Side-chain swaps in a minibinder for YqfC

The target is the sporulation protein YqfC from Eubacterium, or possibly one domain of it. Its site consists of beta strands and adjoining loops, which a 70-residue minibinder covers with three helices.

Target sequence: MFNVDNEYDIPRDVINNECLCQITGRREVIVENYKRIKNISEEEIEVICKKYNIRVMGEKLIISYYNSDTMVIGGCVNEVLFC

Starting binder: SPLKEAMLDEVNRRHEQRLDNVIEAEGASTKGPSRRETKRILARLPASAKAEIASIIREFQREMSAIQAQ

A model of the two together, with the target as the first chain:
Amino acid sequence: MFNVDNEYDIPRDVINNECLCQITGRREVIVENYKRIKNISEEEIEVICKKYNIRVMGEKLIISYYNSDTMVIGGCVNEVLFC
Amino acid sequence: SPLKEAMLDEVNRRHEQRLDNVIEAEGASTKGPSRRETKRILARLPASAKAEIASIIREFQREMSAIQAQ
């Protein structure tokens, strides 16, 4: 087991098992801790998390930035589904 | 289709590496930090690096969408 310093009292299984999703209005969704990218289009962006997927649906969706575990999505956001 | 999935994975890995290369050339890293720290790091990059990152992401989106449309 790696010694990962939990900065606070956040349970370790939450940190390892969940994506984090920040939704700002209908303009931006930031997904953290995703594993793989399943789909990218102007109407739908879907990423694979450990126990579920997150599907962002909308219009003229764009990726502002991404890396191996974080994706910043802009555009007009209509739905965010955990599926 | 397993072939389509492999194509998507390759495009993702290639463009991710290109983004990392630009960021690392500026002495920065977005690996591991929070989403807010990532935005702060990107905001501090020189304009030329920001333009290159934007170009890479546009290519990434186009290639991913093209594979999805097949």

All structures and binding changes here come from computer prediction, and none from laboratory measurement. Each round starts from the best design so far. Swapped residues always belong to the binder, and the residues they touch belong to the target.

Round 1. Problem: Leu19, in the first helix, rests against the target's Tyr66. Is predicted binding impaired by swapping leucine 19 to threonine? Solution: Yes, severely, and the binder can no longer be placed reliably. Threonine is probably too short and polar to cover the aromatic ring.

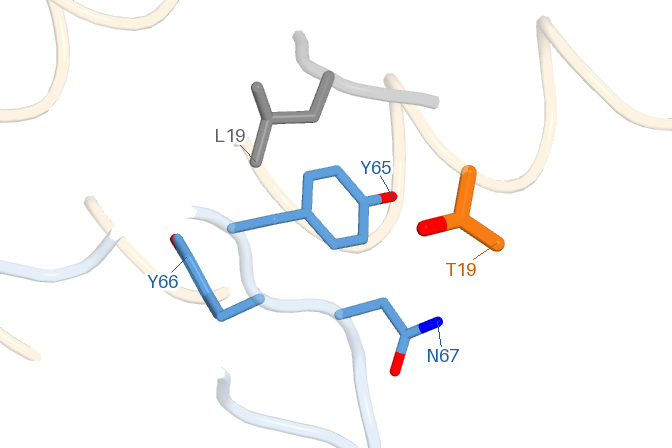
Leucine 19 to threonine, overlaid on the earlier pose, with the old side chain gray, the new one orange and target Tyr65, Tyr66 and Asn67 blue. In every panel, a dashed line is a polar contact in that particular model; the description keeps to bonds found in a majority of the models.

Round 2. Problem: Thr30, in a loop, hydrogen-bonds to the target's Tyr65 and Asn67, while Gln68, in the third helix, bonds to Asn39 and the Lys38 backbone. Does swapping threonine 30 to leucine and glutamine 68 to tyrosine leave binding intact? Solution: No, predicted binding is impaired, and the pose becomes uncertain. Lost hydrogen bonds may be responsible, but neither swap can be singled out.

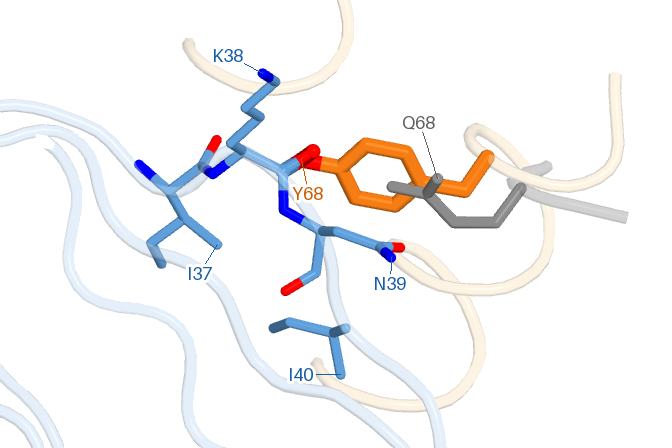
Glutamine 68 to tyrosine, beside target Lys38, Asn39 and Ile40.

Round 3. Problem: Gln61, in the third helix, lies against the target's Ile62 and Ile63 and hydrogen-bonds to the latter's backbone. Which way does predicted affinity move with glutamine 61 to valine? Solution: Nowhere much, so glutamine stays. Valine meets Ile40, and binder Leu19 reaches Tyr65, while binder Ser65 loses its bond to the Ile40 backbone. New packing may offset the lost hydrogen bonds.

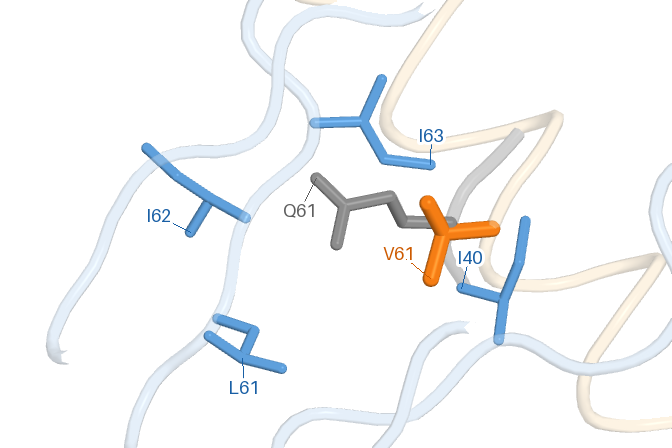
Glutamine 61 to valine, with target Ile40, Ile62 and Ile63.

Round 4. Problem: Asn12, in the first helix, hydrogen-bonds to the target's Tyr66 through both side chain and backbone. True or false: the asparagine 12 to valine variant is predicted to bind less tightly than the best design so far. Solution: False; it is predicted to bind far more tightly, and the swap is carried forward. Valine keeps the backbone bond and adds packing against Ile37, suggesting that this spot suits a nonpolar side chain better than an amide.

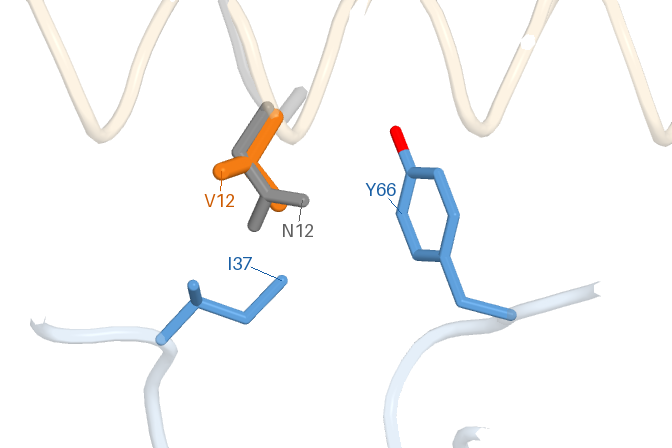
Asparagine 12 to valine, with target Ile37 and Tyr66.

Round 5. Problem: Ser65, in the third helix, now only grazes the target's Ile40 and Ser41. Is binding impaired by serine 65 to isoleucine? Solution: No, predicted binding is preserved, though without a gain serine stays. Isoleucine leans on Ser41, and binder Gln61 gains a hydrogen bond to the target's Leu61 backbone. A small polar partner probably offers isoleucine little to bury.

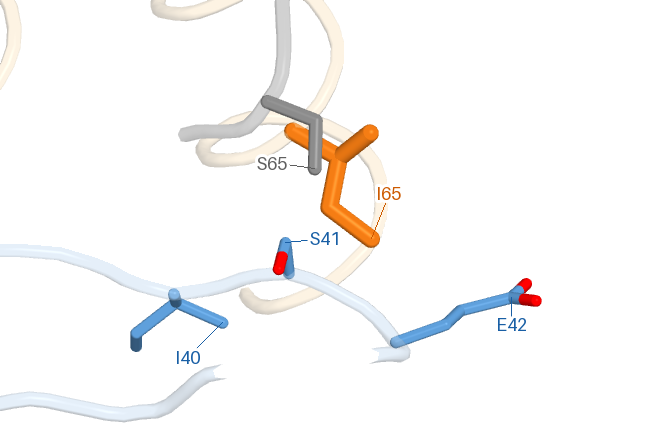
Serine 65 to isoleucine, near target Ile40, Ser41 and Glu42.

Round 6. Problem: Glu16, in the first helix, lies along the target's Tyr66, Asn67 and Ser68 and hydrogen-bonds to the Ser68 backbone; Leu19 covers Tyr66. Does swapping glutamate 16 to lysine and leucine 19 to alanine leave binding intact? Solution: No, modelled binding falls sharply, leaving no dependable pose. Lysine cannot accept hydrogen bonds as glutamate does, and alanine offers little surface, so either could be responsible.

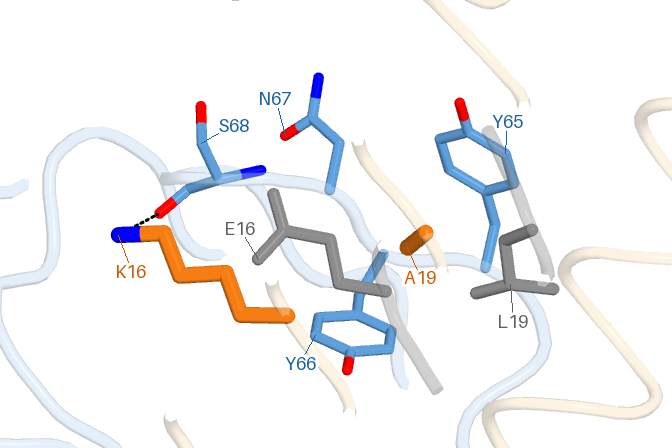
Glutamate 16 to lysine and leucine 19 to alanine, along target Tyr65 through Ser68.

Round 7. Problem: Val12 touches the target's Ile37 and bonds through its backbone to Tyr66. Which direction does predicted affinity move with valine 12 to phenylalanine? Solution: It stays about level, and valine remains. The ring keeps these contacts and spreads to Tyr34, Asn67 and Ser68, while binder Phe60 and Met64 reach Ile37. Valine apparently supplies the useful packing already.

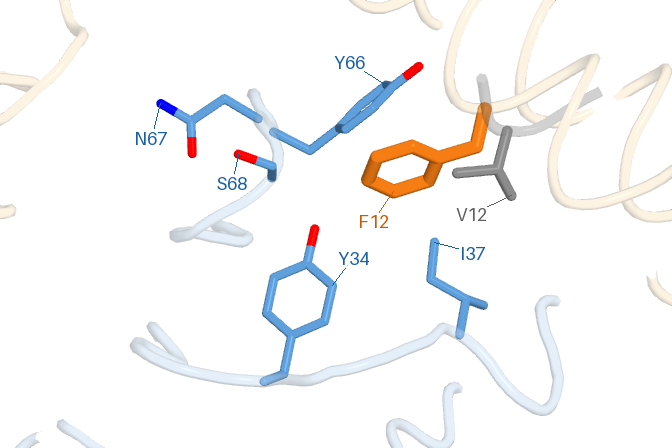
Valine 12 to phenylalanine, among target Tyr34, Ile37 and Tyr66.

Round 8. Problem: Ile57, in the third helix, sits against the target's Ile63 and Tyr65. True or false: isoleucine 57 to tyrosine loosens predicted binding. Solution: True, by a wide margin, and no trustworthy pose emerges. A long ring tipped with a hydroxyl probably fits poorly into this hydrophobic patch.

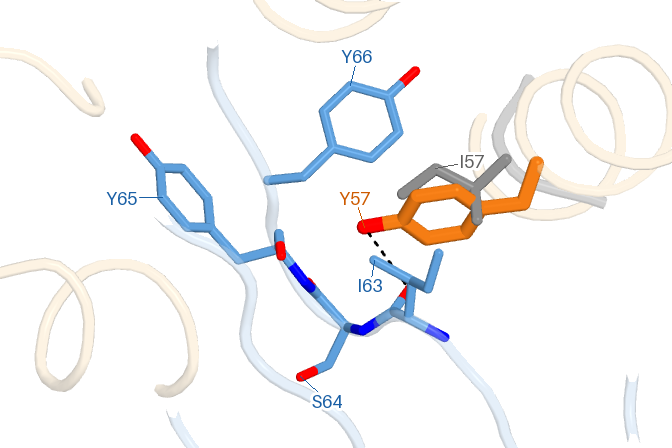
Isoleucine 57 to tyrosine, beside target Ile63 through Tyr66.

Round 9. Problem: In the first helix, Leu8 brushes the target's Lys38 and Leu19 rests on Tyr66. Is binding impaired by leucine 8 to glutamate together with leucine 19 to alanine? Solution: Yes, heavily in the prediction, and the binder's placement is uncertain. The effects cannot be separated, although round 1 makes the shortened residue 19 a plausible cause.

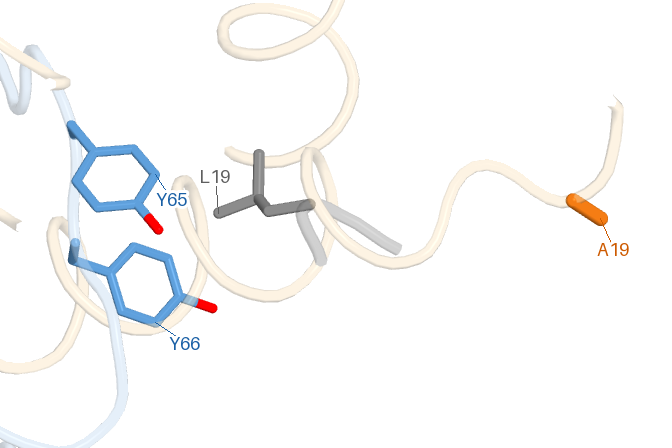
Leucine 19 to alanine, overlaid on the earlier pose, with target Tyr65 and Tyr66.

Round 10. Problem: The binder's Arg36, in the second helix, touches and hydrogen-bonds to the target's Tyr8. Does arginine 36 to asparagine leave binding intact? Solution: Yes, predicted binding is essentially untouched, and arginine stays. Asparagine gives up Tyr8 and only skims Gln22, so the Tyr8 contact seems dispensable.

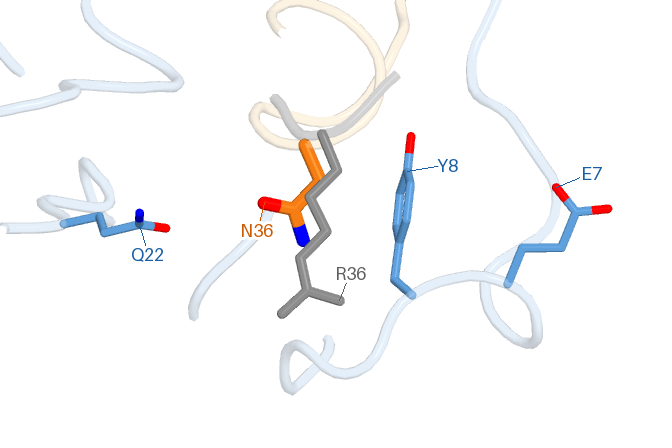
Arginine 36 to asparagine, with target Glu7, Tyr8 and Gln22.

Round 11. Problem: Glu16 spans the target's Tyr66 through Ser68, and Ser65 lightly touches Ile40 and Ser41. Which way does predicted affinity move with glutamate 16 to tryptophan and serine 65 to glycine? Solution: Downward. Tryptophan keeps the packing but loses the hydrogen bond to the Ser68 backbone, and glycine makes no lasting contact. The missing bond, glycine's tendency to loosen helices, or both may be the cause.

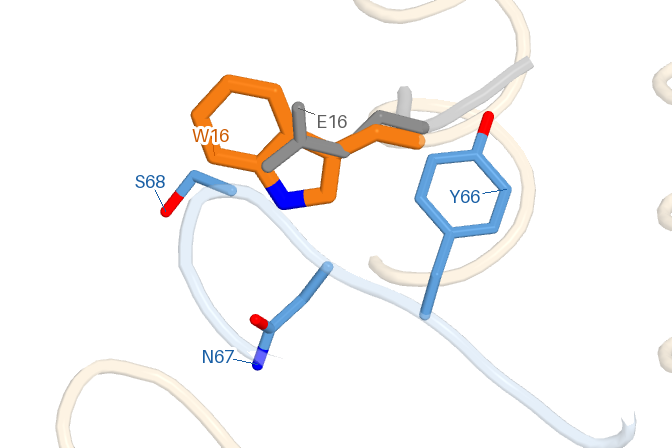
Glutamate 16 to tryptophan, with target Tyr66, Asn67 and Ser68.

Round 12. Problem: Arg35, in the second helix, hydrogen-bonds to the target's Gln22, touches Ile30, and holds Glu32 by a salt bridge and a backbone hydrogen bond. True or false: arginine 35 to lysine weakens binding. Solution: False; computed binding is roughly equal, and the swap is set aside. Lysine keeps the packing and the Gln22 bond but loses both polar links to Glu32, suggesting that the salt bridge brings little net benefit.

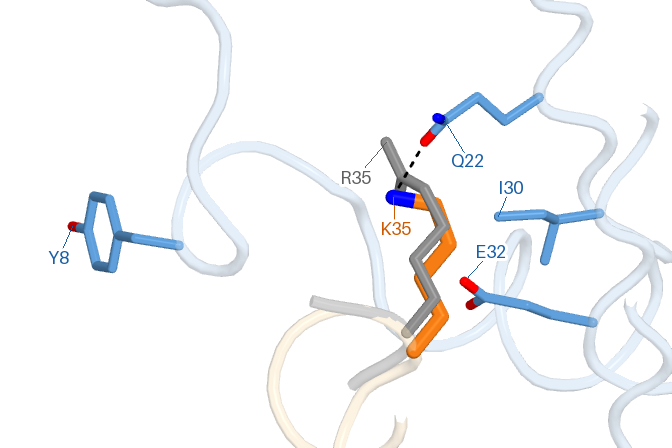
Arginine 35 to lysine, near target Gln22, Ile30 and Glu32.

Round 13. Problem: Glu16 bonds through its own backbone to the target's Tyr66 and also reaches the Ser68 backbone. Is predicted binding impaired by glutamate 16 to tyrosine? Solution: Yes, greatly. Like tryptophan, tyrosine retains the Tyr66 bond and the packing along Tyr66 through Ser68, but drops the Ser68 bond. This loop seems to need a well-placed acceptor, for which aromatic bulk is no substitute.

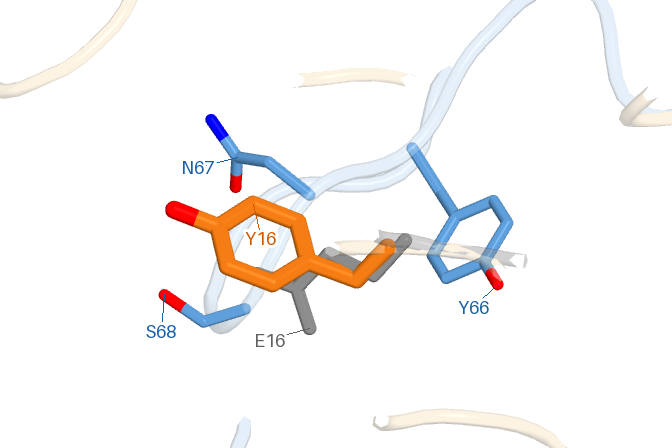
Glutamate 16 to tyrosine, beside target Tyr66, Asn67 and Ser68.

Round 14. Problem: Leu42, in the second helix, presses against the target's Tyr65. Does leucine 42 to arginine leave binding intact? Solution: No, it impairs predicted binding. Arginine still touches Tyr65, but binder Thr30 loses its hydrogen bond to that residue. A long, charged side chain may disturb the ring's largely nonpolar surroundings.

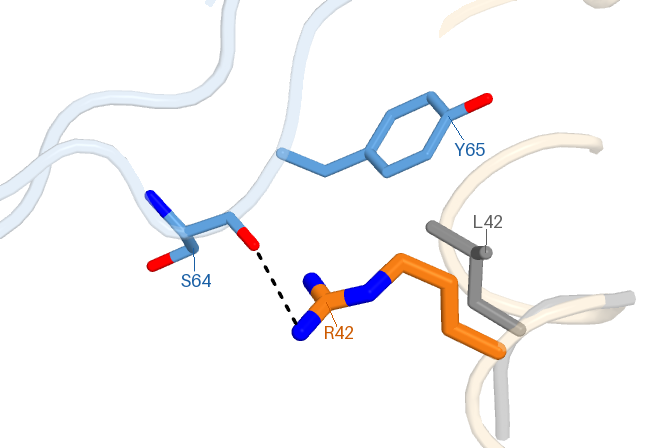
Leucine 42 to arginine, with target Ser64 and Tyr65.

Round 15. Problem: Arg35 reaches across the target's Gln22 and Ile30 and pairs with Glu32. Which direction does predicted affinity move with arginine 35 to alanine? Solution: Upward, making this the best design so far. Alanine retains only packing against Glu32 and the backbone hydrogen bond to it. The contacts alone do not explain the gain; perhaps immobilizing a long arginine or lysine and stripping away its water costs more than it returns.

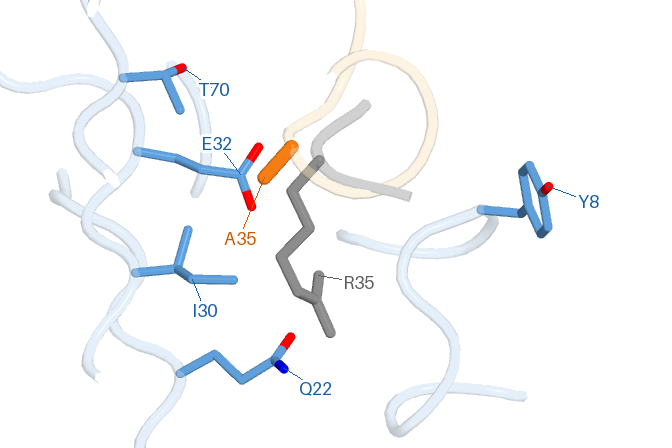
Arginine 35 to alanine, with target Gln22, Ile30 and Glu32.

Round 16. Problem: Leu42 meets the target's Tyr65, while Gln68 hydrogen-bonds to Asn39 and the backbones of Lys38 and Ile40. True or false: leucine 42 to proline with glutamine 68 to isoleucine gives looser binding. Solution: True; predicted binding is much weaker, with no reliable pose. Proline may distort the second helix, and isoleucine's side chain cannot hydrogen-bond, but their shares of the loss are unknown.

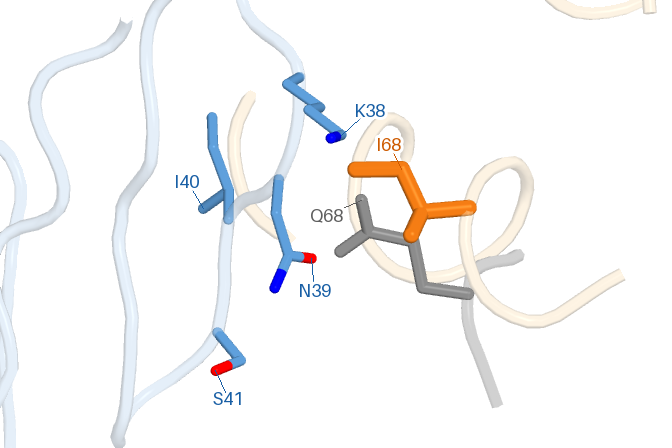
Glutamine 68 to isoleucine, along target Lys38 through Ser41.

Round 17. Problem: Gln61 touches the target's Ile62 and Ile63 and hydrogen-bonds to its backbone at Leu61 and Ile63. Is binding impaired by glutamine 61 to leucine? Solution: No, modelled binding is preserved, and glutamine stays. The new leucine only grazes Ile40 and Ile63. Binder Ala35 and Ile57 gain contacts while Phe60, Met64 and Ser65 lose some, so the changes may cancel, as with valine.

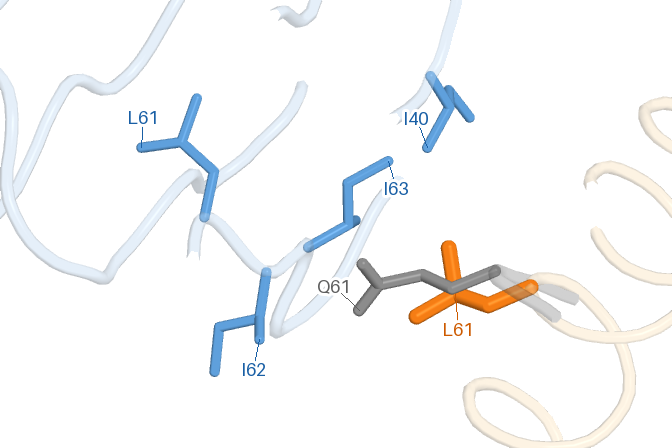
Glutamine 61 to leucine, near target Ile40, Ile62 and Ile63.

Round 18. Problem: Leu8 brushes the target's Lys38, and Ile57 rests on Ile63 and Tyr65. Does swapping leucine 8 to methionine and isoleucine 57 to leucine leave binding intact? Solution: Yes, and predicted binding improves, so both are carried forward. Met8 still hardly reaches Lys38, Leu57 lies against Tyr65 and Tyr66, and binder Phe60 leaves Ile63. Leucine's shape may suit the tyrosine pair, but neither swap is tested alone.

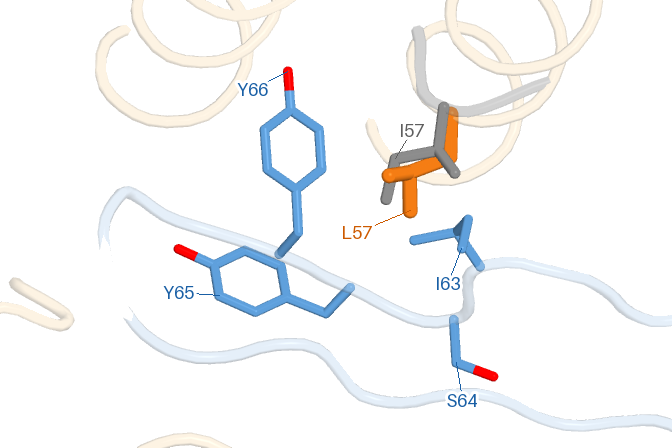
Isoleucine 57 to leucine, with target Ile63, Tyr65 and Tyr66.

Round 19. Problem: Phe60, in the third helix, sits against the target's Tyr66. Which way does predicted affinity move with phenylalanine 60 to tyrosine? Solution: Steeply downward. Tyrosine touches Ile40 and Ile63 as well as Tyr66, but binder Val12 loses Ile37, and binder Glu5 loses a salt bridge to the target's Arg36. Fitting a hydroxyl among nonpolar residues may shift the first helix.

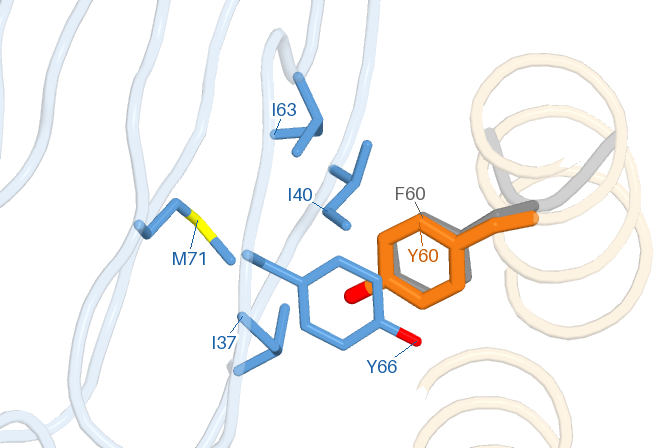
Phenylalanine 60 to tyrosine, among target Ile37, Ile40, Ile63 and Tyr66.

The best design overall comes from round 18. It carries Met8, Val12, Ala35 and Leu57, has a confidently modelled interface, and is predicted to bind far better than the start.

Final binder: SPLKEAMMDEVVRRHEQRLDNVIEAEGASTKGPSARETKRILARLPASAKAEIASILREFQREMSAIQAQ

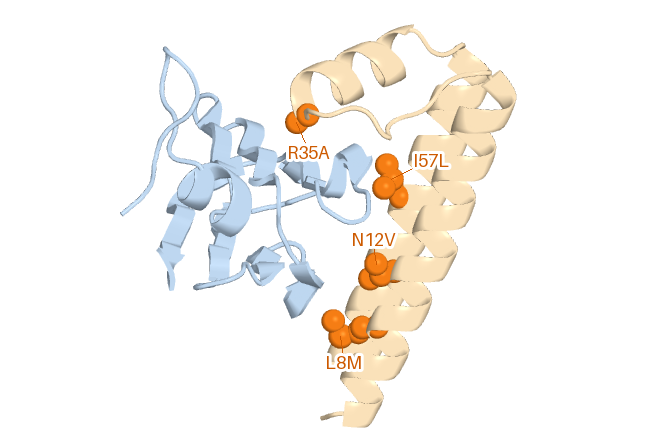
The final complex, with the target pale blue, the binder pale orange and side chains that differ from the start as orange spheres.

What does this target want from a binder? The predictions favor a close, mostly nonpolar enclosure for its Tyr65 and Tyr66. Binder Ile23, Thr30, Thr38 and Leu42 surround the first, Leu19 and Phe60 cover the second, and Leu57 touches both. A nonpolar residue at binder position 12 reaches the target's Ile37, and valine is enough.

Around this core, the predictions favor glutamate at binder position 16, bonded to the target's Ser68 backbone, and a small alanine at 35. Binder Glu5 and Asp9 pair with the target's Arg36, and binder Lys39 with its Glu28, though these positions are never varied. Binder Gln68 adds hydrogen bonds whose worth is not isolated, while positions 36, 61 and 65 tolerate the single swaps tried.

The predictions disfavor a short side chain at binder position 19, an aromatic one at 16, arginine at 42, and tyrosine at 57 or 60. They reward a close fit around the target's tyrosine pair more than added bulk or extra contacts.